The target is the translation elongation factor EFG/EF2 domain-containing protein from Streptomyces.

Target sequence: MRTFPSRPLREVRVSWVRQNCCGVFAVATVDVEPGPPGFAVEVAGGAVRDPDAHRETAPVFTAALAEGFRAELAARCPRVPLAVTVVVRELVIHPVDSTEHAFRTAGRCAAAEALDRLHGAAPTPVRRAPGRTSTKG

Starting binder sequence: QKFRFRFRFNDSQSDEENLTKFIIAWAKGYSPEELEKILERFSSSSPDKKVLFPEALKEKLSQ

Predicted starting complex, target first:
Amino acid sequence: MRTFPSRPLREVRVSWVRQNCCGVFAVATVDVEPGPPGFAVEVAGGAVRDPDAHRETAPVFTAALAEGFRAELAARCPRVPLAVTVVVRELVIHPVDSTEHAFRTAGRCAAAEALDRLHGAAPTPVRRAPGRTSTKG
Amino acid sequence: QKFRFRFRFNDSQSDEENLTKFIIAWAKGYSPEELEKILERFSSSSPDKKVLFPEALKEKLSQ
């Protein structure tokens, strides 16, 4: 039985920023590593940018990032078992514009990017439409 | 740089339960006041999250 991910992925970068719309800022870089069965998150030393300023929000926003990552995998690959560690290499928080919702969206984007990389020359799925994919999800 | 921490989700628990425990594990060593603020912020986005983990909050605050 195949698992997610089938190979390590480095420097999956997400920049979910709406410059013309206040309240949307979520920037993250993750590595997606094969690991033991299940889903794990590591936070690398130095990952959080300006950590003292974001001491209380960083855990909540990273949790939201992980939540979004899992949700996208469940939507697009509901029957693929996970054996993954998501390693957060960089987390950039804006003191006003960052929200849990923004980081959850960034997490979904990171998972979609990871899946796109794994399906490189293989054309399906290309992107998005997690609810409209085949019965496999 | 050294790893700051690692957290494994428990497949027998909901995502909300796992995410709350993730936050508590991250904030190990934070003051009880900081932990309360963090968990209140997390609970404000979904009020039922605070109800799910009263024992975890009480345990942290009793230290």
């Amino acid at each position: 039985m195949r698992t997610f991910p089938s190979r390590p992925l480095r420097e999956v970068r997400v920049s979910w920023v709406r410059q013309n719309c206040c309240g949307v800022f979520a920037v993250a870089t993750v590595d997606v590593e094969p690991g033991p069965p299940g889903f794990a998150v590591e936070v690398a030393g130095g990952a959080v940018r300006d950590p003292d300023a974001h001491r209380e929000t960083a855990p909540v926003f990273t949790a939201a990032l992980a939540e979004g990552f899992r949700a996208e995998l469940a939507a697009r690959c509901p029957r693929v078992p996970l054996a993954v560690t998501v390693v957060v290499r960089e987390l950039v928080i804006h003191p006003v514009d960052s929200t849990e919702h923004a980081f959850r969206t960034a997490g979904r984007c990171a998972a979609a990017e990871a899946l796109d990389r794994l399906h490189g020359a293989a054309p399906t799925p290309v992107r998005r439409a997690p609810g409209r994919t085949s019965t496999k999800g | 740089q050294k790893f700051r921490f690692r957290f494994r989700f428990n497949d027998s628990q909901s995502d909300e339960e796992n995410l709350t425990k993730f936050i508590i594990a991250w904030a190990k060593g934070y003051s009880p006041e900081e932990l309360e603020k963090i968990l209140e912020r997390f609970s404000s986005s979904s009020p039922d999250k605070k109800v799910l983990f009263p024992e975890a909050l009480k345990e942290k605050l009793s230290q």

All structures and binding outcomes described here are computed predictions, not measurements.

## Design 1

The starting binder receives F to W at position 3, R to L at 6, R to W at 8 and L to M at 19. Predicted affinity falls. On the binder's first strand, L6 replaces a salt bridge to target E42 with packing, while W8 extends from target P36 to G38 and A40. The added packing brings no net benefit, but no single mutation can be blamed.

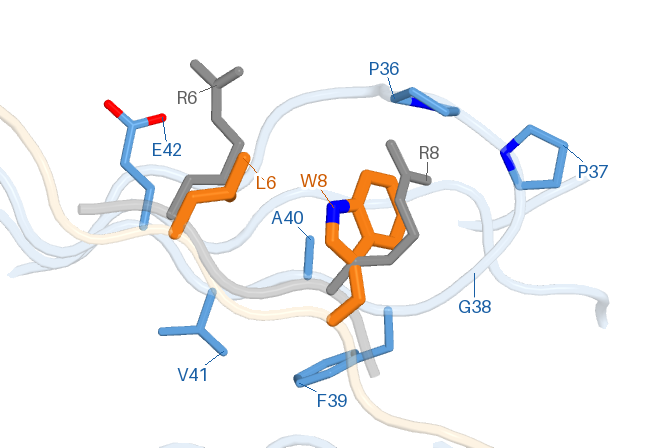
R to W at 8 and R to L at 6 beside target P36 to E42, with old side chains gray, new ones orange and target residues blue. In every panel, a dashed line is a polar contact in that particular model; only those that persist from model to model count as bonds in the text.

## Design 2

With K to N at position 2, F to E at 3, D to T at 15 and L to T at 19, predicted affinity is essentially unchanged. In the binder's first helix, T15 exchanges a salt bridge to target R70 for a hydrogen bond to target E67. This may offset the packing lost at position 19.

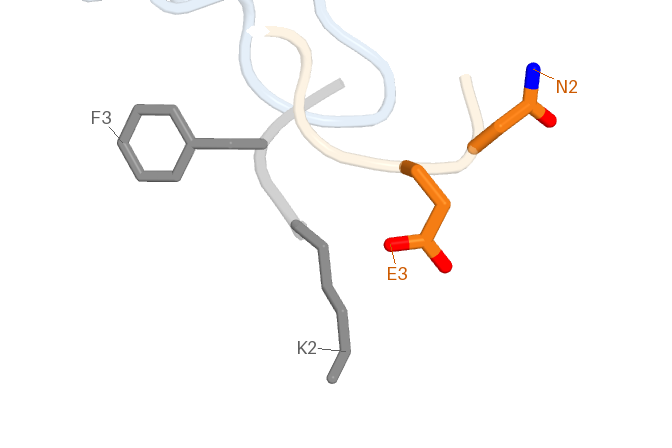
F to E at 3 and K to N at 2, with the old binder overlaid on the new pose and no target residue nearby.

## Design 3

Mutating Q to N at position 1 and F to E at 3 leaves the modelled interface about as good as before. Old and new residues at most graze the target around its G45 loop, which may explain the tolerance.

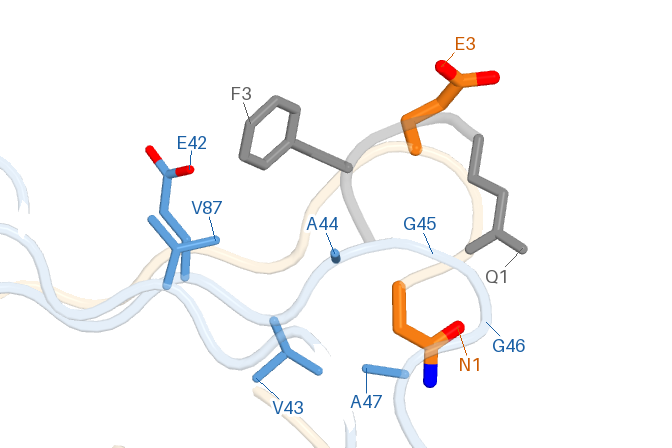
F to E at 3 and Q to N at 1 near target E42 to A47.

## Design 4

The mutations are F to S at position 9 and Y to V at 30. The modelled interface deteriorates sharply, and the binder cannot be placed reliably. Binder F9 had rested against target F39 and R70, and binder Y30 against target R55. Smaller side chains probably cannot replace one or both rings.

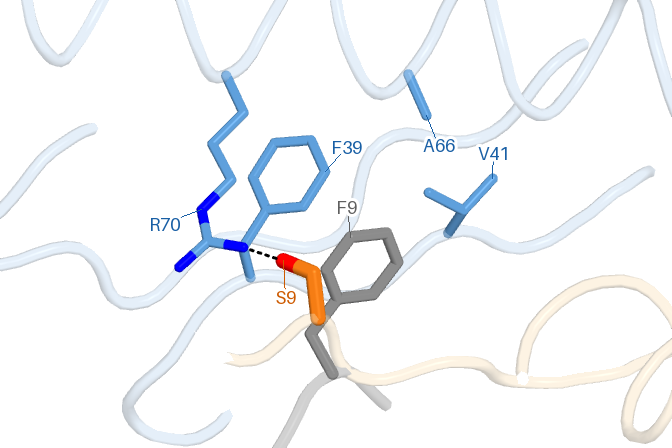
F to S at 9 with target F39, V41, A66 and R70.

## Design 5

This design combines R to Y at position 4, F to H at 7, L to F at 19 and E to P at 34. Predicted affinity falls steeply. Binder H7 keeps the backbone hydrogen bond to target V41, but F19 loses contact with target E67 and P34 gives up the salt bridge to target R55. Proline may also distort the second helix, since nearby binder Y30 and K37 lose contacts too.

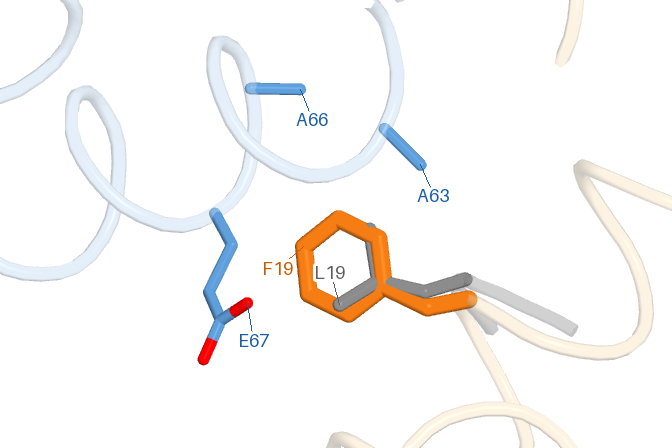
L to F at 19 with target A63, A66 and E67.

## Design 6

After Y to Q at position 30 and I to H at 38, the modelled interface deteriorates severely. No dependable binding arrangement emerges. Binder Y30 and I38 had covered target R55, E56 and P59, and more polar replacements may fit this end of the target helix poorly.

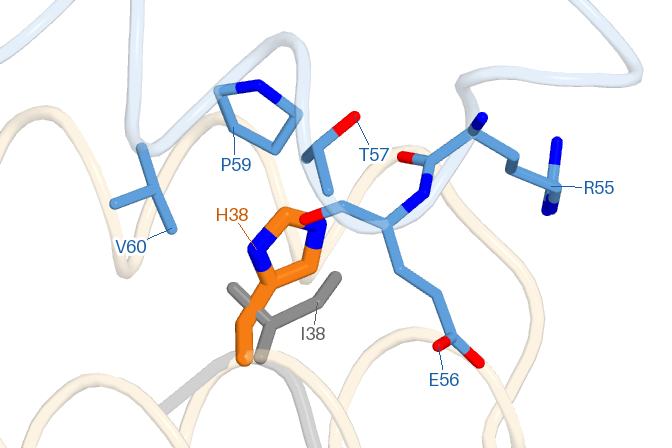
I to H at 38, overlaid on the earlier pose, near target R55, E56 and P59.

## Design 7

Q to N at position 1 and F to Y at 3 leave predicted affinity about level. Binder Y3 forms a backbone hydrogen bond with target G45, but this extra link in the terminal loop appears to add little.

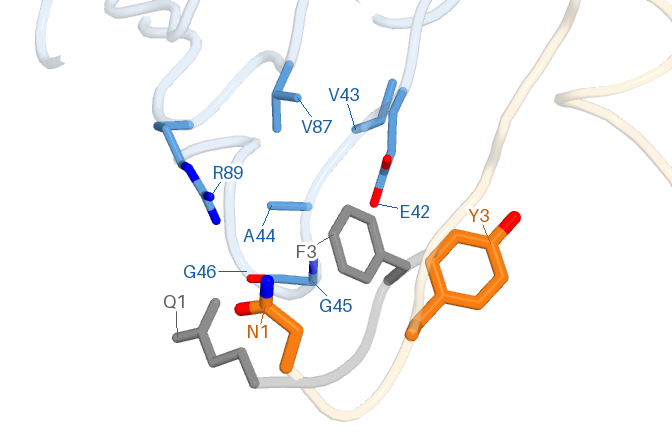
F to Y at 3 and Q to N at 1 near target E42 to G46.

## Design 8

The binder takes K to Y at position 2, F to W at 7, K to Y at 37 and F to L at 42. Predicted affinity falls greatly, and the binder's placement becomes uncertain. Binder F7 had paired with target V41 through its backbone, while binder K37 and F42 touched target E56 and V60, respectively. A bulkier W7 might disturb that pairing, though its effect is not isolated.

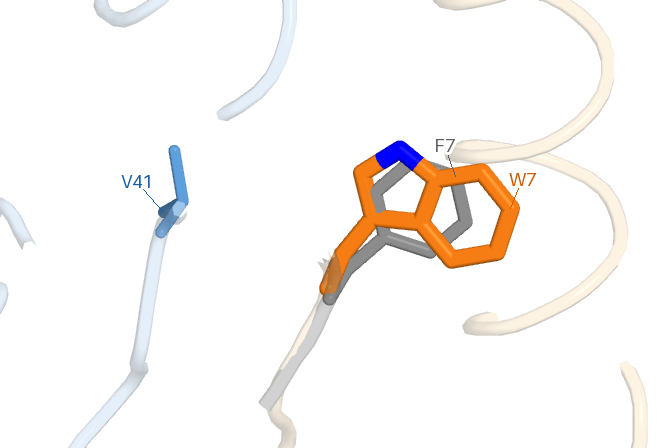
F to W at 7 beside target V41.

## Design 9

With K to S at position 2, R to G at 4, R to S at 6 and L to P at 19, the modelled interface deteriorates drastically. No trustworthy complex is predicted. Proline probably disrupts the first helix where binder L19 met target A63 and E67, and serine cannot reproduce the salt bridge from binder R6 to target E42.

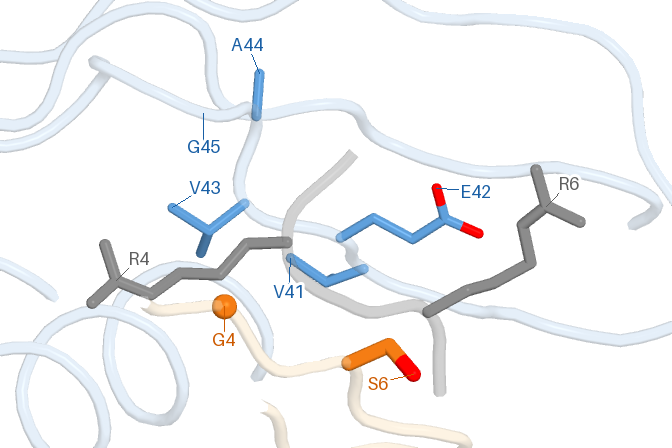
R to S at 6 and R to G at 4 along target V41 to G45.

## Design 10

F to E at position 3 and T to I at 20 make no appreciable difference to predicted affinity. Binder E3 gains the same backbone hydrogen bond to target G45 as Y3 did, again without evident benefit. Neither residue at position 20 holds a lasting target contact.

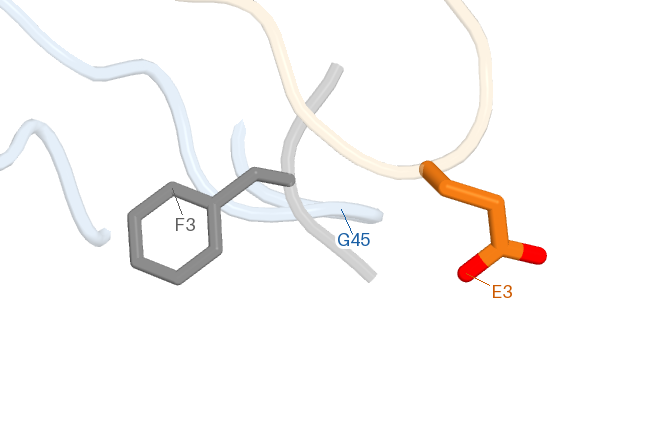
F to E at 3 near target G45, with the old binder overlaid on the new pose.

## Design 11

The mutations are I to V at position 38 and R to I at 41, and predicted affinity rises. In the binder's second helix, V38 retains contact with target E56 and P59. Where R41 met only target T57, I41 also reaches target E56 and V60, suggesting that a branched hydrophobic side chain covers this patch better. Both mutations are carried forward in what is now the best design so far.

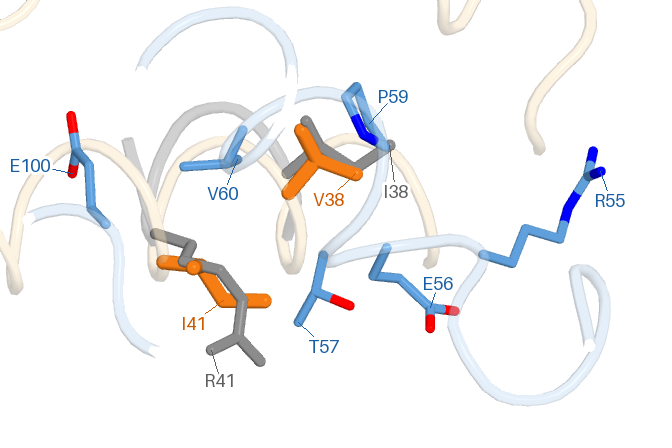
R to I at 41 and I to V at 38 against target E56, T57, P59 and V60.

## Design 12

The best design so far receives R to Q at position 4, F to N at 9, D to E at 11 and W to S at 26. The modelled interface deteriorates greatly, leaving the binding mode unresolved. Binder W26 had nestled among target V43, V48, A58, P59 and T62, a largely nonpolar site that serine is too small to fill. Losing the binder's F9 ring may compound this.

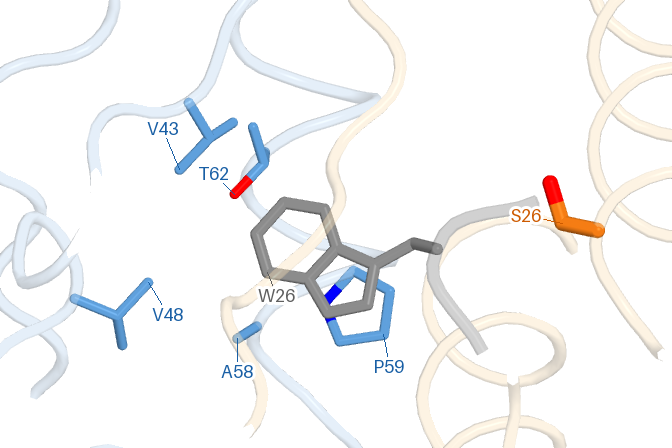
W to S at 26, overlaid on the earlier pose, among target V43, V48, A58, P59 and T62.

## Design 13

With K to N at position 2, R to P at 4, Q to L at 13 and F to K at 42, the modelled interface improves. Binder K42 still lies against target V60 and adds a salt bridge to target E100, so lysine's aliphatic stem and charged tip plausibly suit both neighbours. Binder P4 now touches target E42, and binder K49 no longer sits near the like charge of target R104. The contributions cannot be separated, and all four mutations pass into the best design so far.

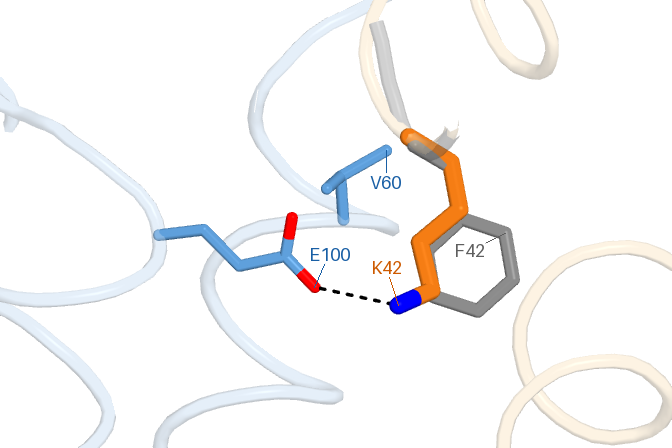
F to K at 42 with target V60 and E100.

## Design 14

W to F at position 26 is paired with E to D at 40. Predicted affinity falls sharply. Binder F26 keeps most of tryptophan's partners but no longer reaches target V48, and binder K42 loses its packing against target E100. Because position 40 makes no stable target contact, the smaller ring is the likelier cause, although aspartate could also weaken the helix.

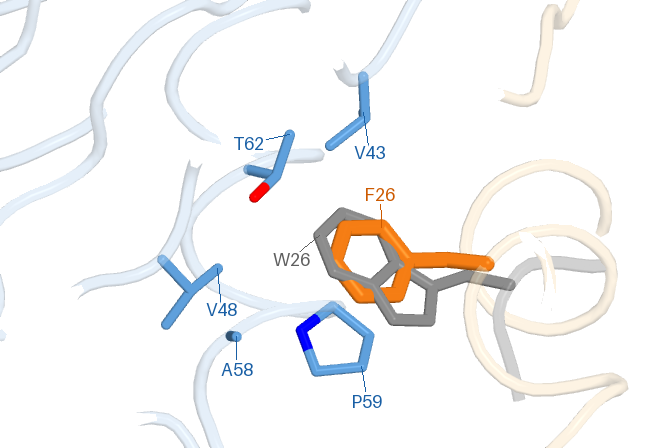
W to F at 26 among target V43, V48, A58, P59 and T62.

## Design 15

After R to Q at position 8 and S to A at 43, predicted affinity holds roughly steady. Binder Q8 loses contact with target P36 but hydrogen-bonds to the backbone of target P37 and F39, while position 43 stays off the interface. The salt bridge from binder R6 to target E42 disappears, suggesting that it is replaceable.

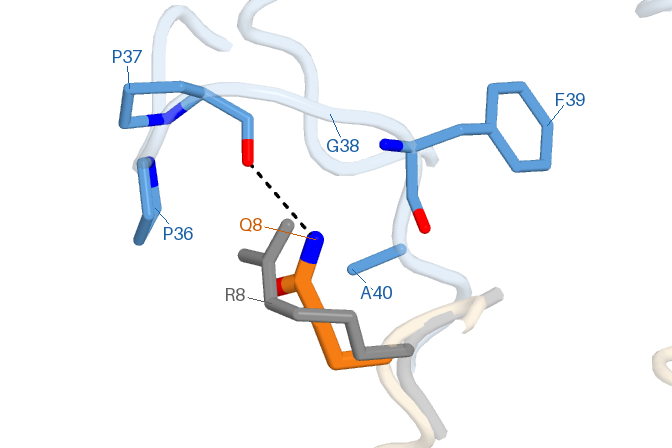
R to Q at 8 beside target P36 to A40.

## Design 16

Here R to Q at position 8 comes with D to T at 15, and the modelled interface deteriorates. Binder T15 touches target E67 instead of forming a salt bridge with target R70, and Q8 no longer rests on target A40. Comparison with design 15 points to T15. Yet design 2 tolerates it, with a hydrogen bond to target E67, so its cost seems to depend on context.

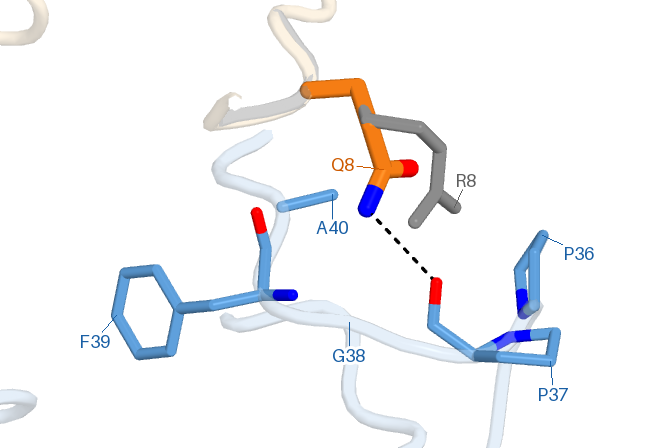
R to Q at 8 with target P36, P37, F39 and A40.

## Design 17

F to S at position 3 and L to V at 19 leave predicted affinity much the same. Binder S3 only brushes target V43 and G45, and V19 keeps contact with target E67 but not A63. Neither position appears to require a large side chain.

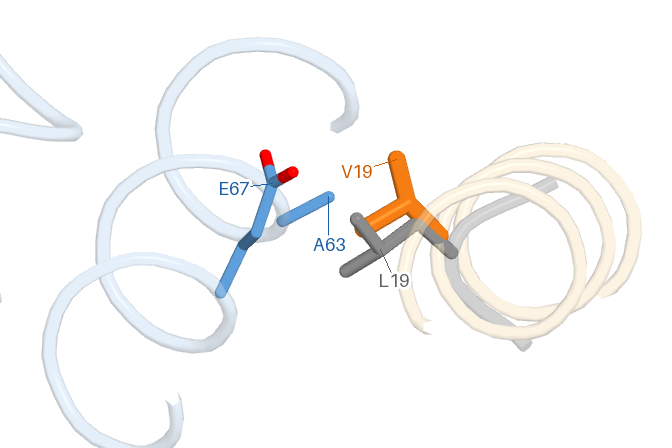
L to V at 19 with target A63 and E67.

## Design 18

With S to R at position 46 and L to E at 52, the modelled interface is of similar quality. Binder R46 gains a salt bridge to target E67 but approaches the positive target R104, and these effects may cancel. Position 52 remains out of regular contact.

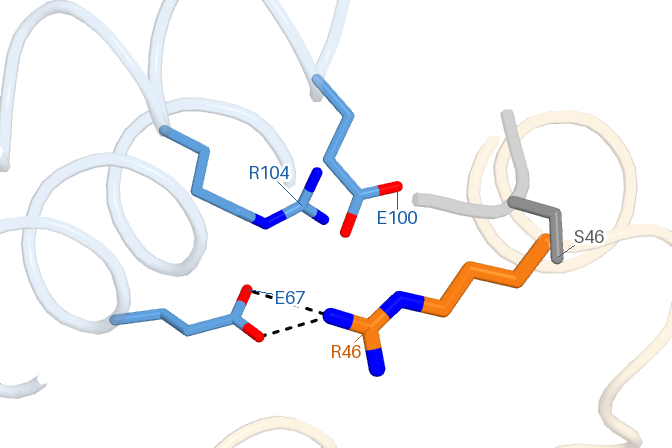
S to R at 46 with target E67, E100 and R104.

## Design 19

The mutations are Y to T at position 30, V to M at 38, L to W at 52 and A to W at 56. Predicted affinity falls steeply. Binder T30 loses tyrosine's packing and hydrogen bond to target R55, M38 contacts target R55 in place of E56, and neither tryptophan engages the target consistently. The binder shifts, and its I23 leaves target P59, suggesting a disturbed fit along the target helix.

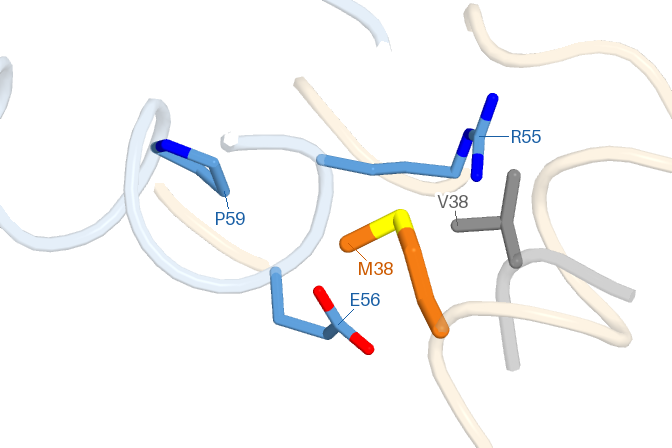
V to M at 38 near target R55, E56 and P59, with the old binder overlaid on the new pose.

## Overall result

Design 13 is the best overall, with predicted affinity far above the start and a confidently modelled interface. It carries N2, P4, L13 and K42, together with V38 and I41 from design 11.

Final binder sequence: QNFPFRFRFNDSLSDEENLTKFIIAWAKGYSPEELEKVLEIKSSSSPDKKVLFPEALKEKLSQ

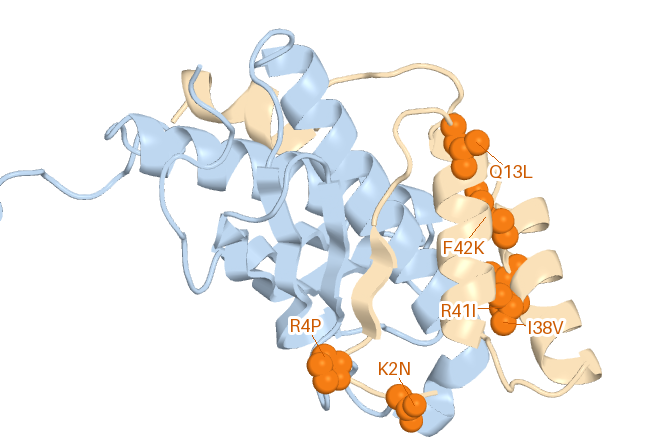
The final complex, with the target pale blue, the binder pale orange and side chains that differ from the start as orange spheres.

The predictions favor a binder whose F5, F7 and F9 pair through their backbones with target V43, V41 and F39, while its F22, I23 and W26 cover the adjoining nonpolar surface. Tryptophan appears especially valuable at position 26, as do aromatic residues at 9 and 30, although each is changed only alongside other mutations. In the second helix, the favored combination is branched hydrophobic residues at 38 and 41, facing target E56 to V60, and lysine at 42, reaching target E100. Acidic binder residues complement target R70 from positions 11 and 15, and target R55 from 34.

Binder positions 1 to 3 tolerate varied side chains, and 19 accepts valine or threonine. The predictions disfavor designs that shrink the rings at 9, 26 or 30, put histidine or methionine at 38, or introduce proline into either contacting helix.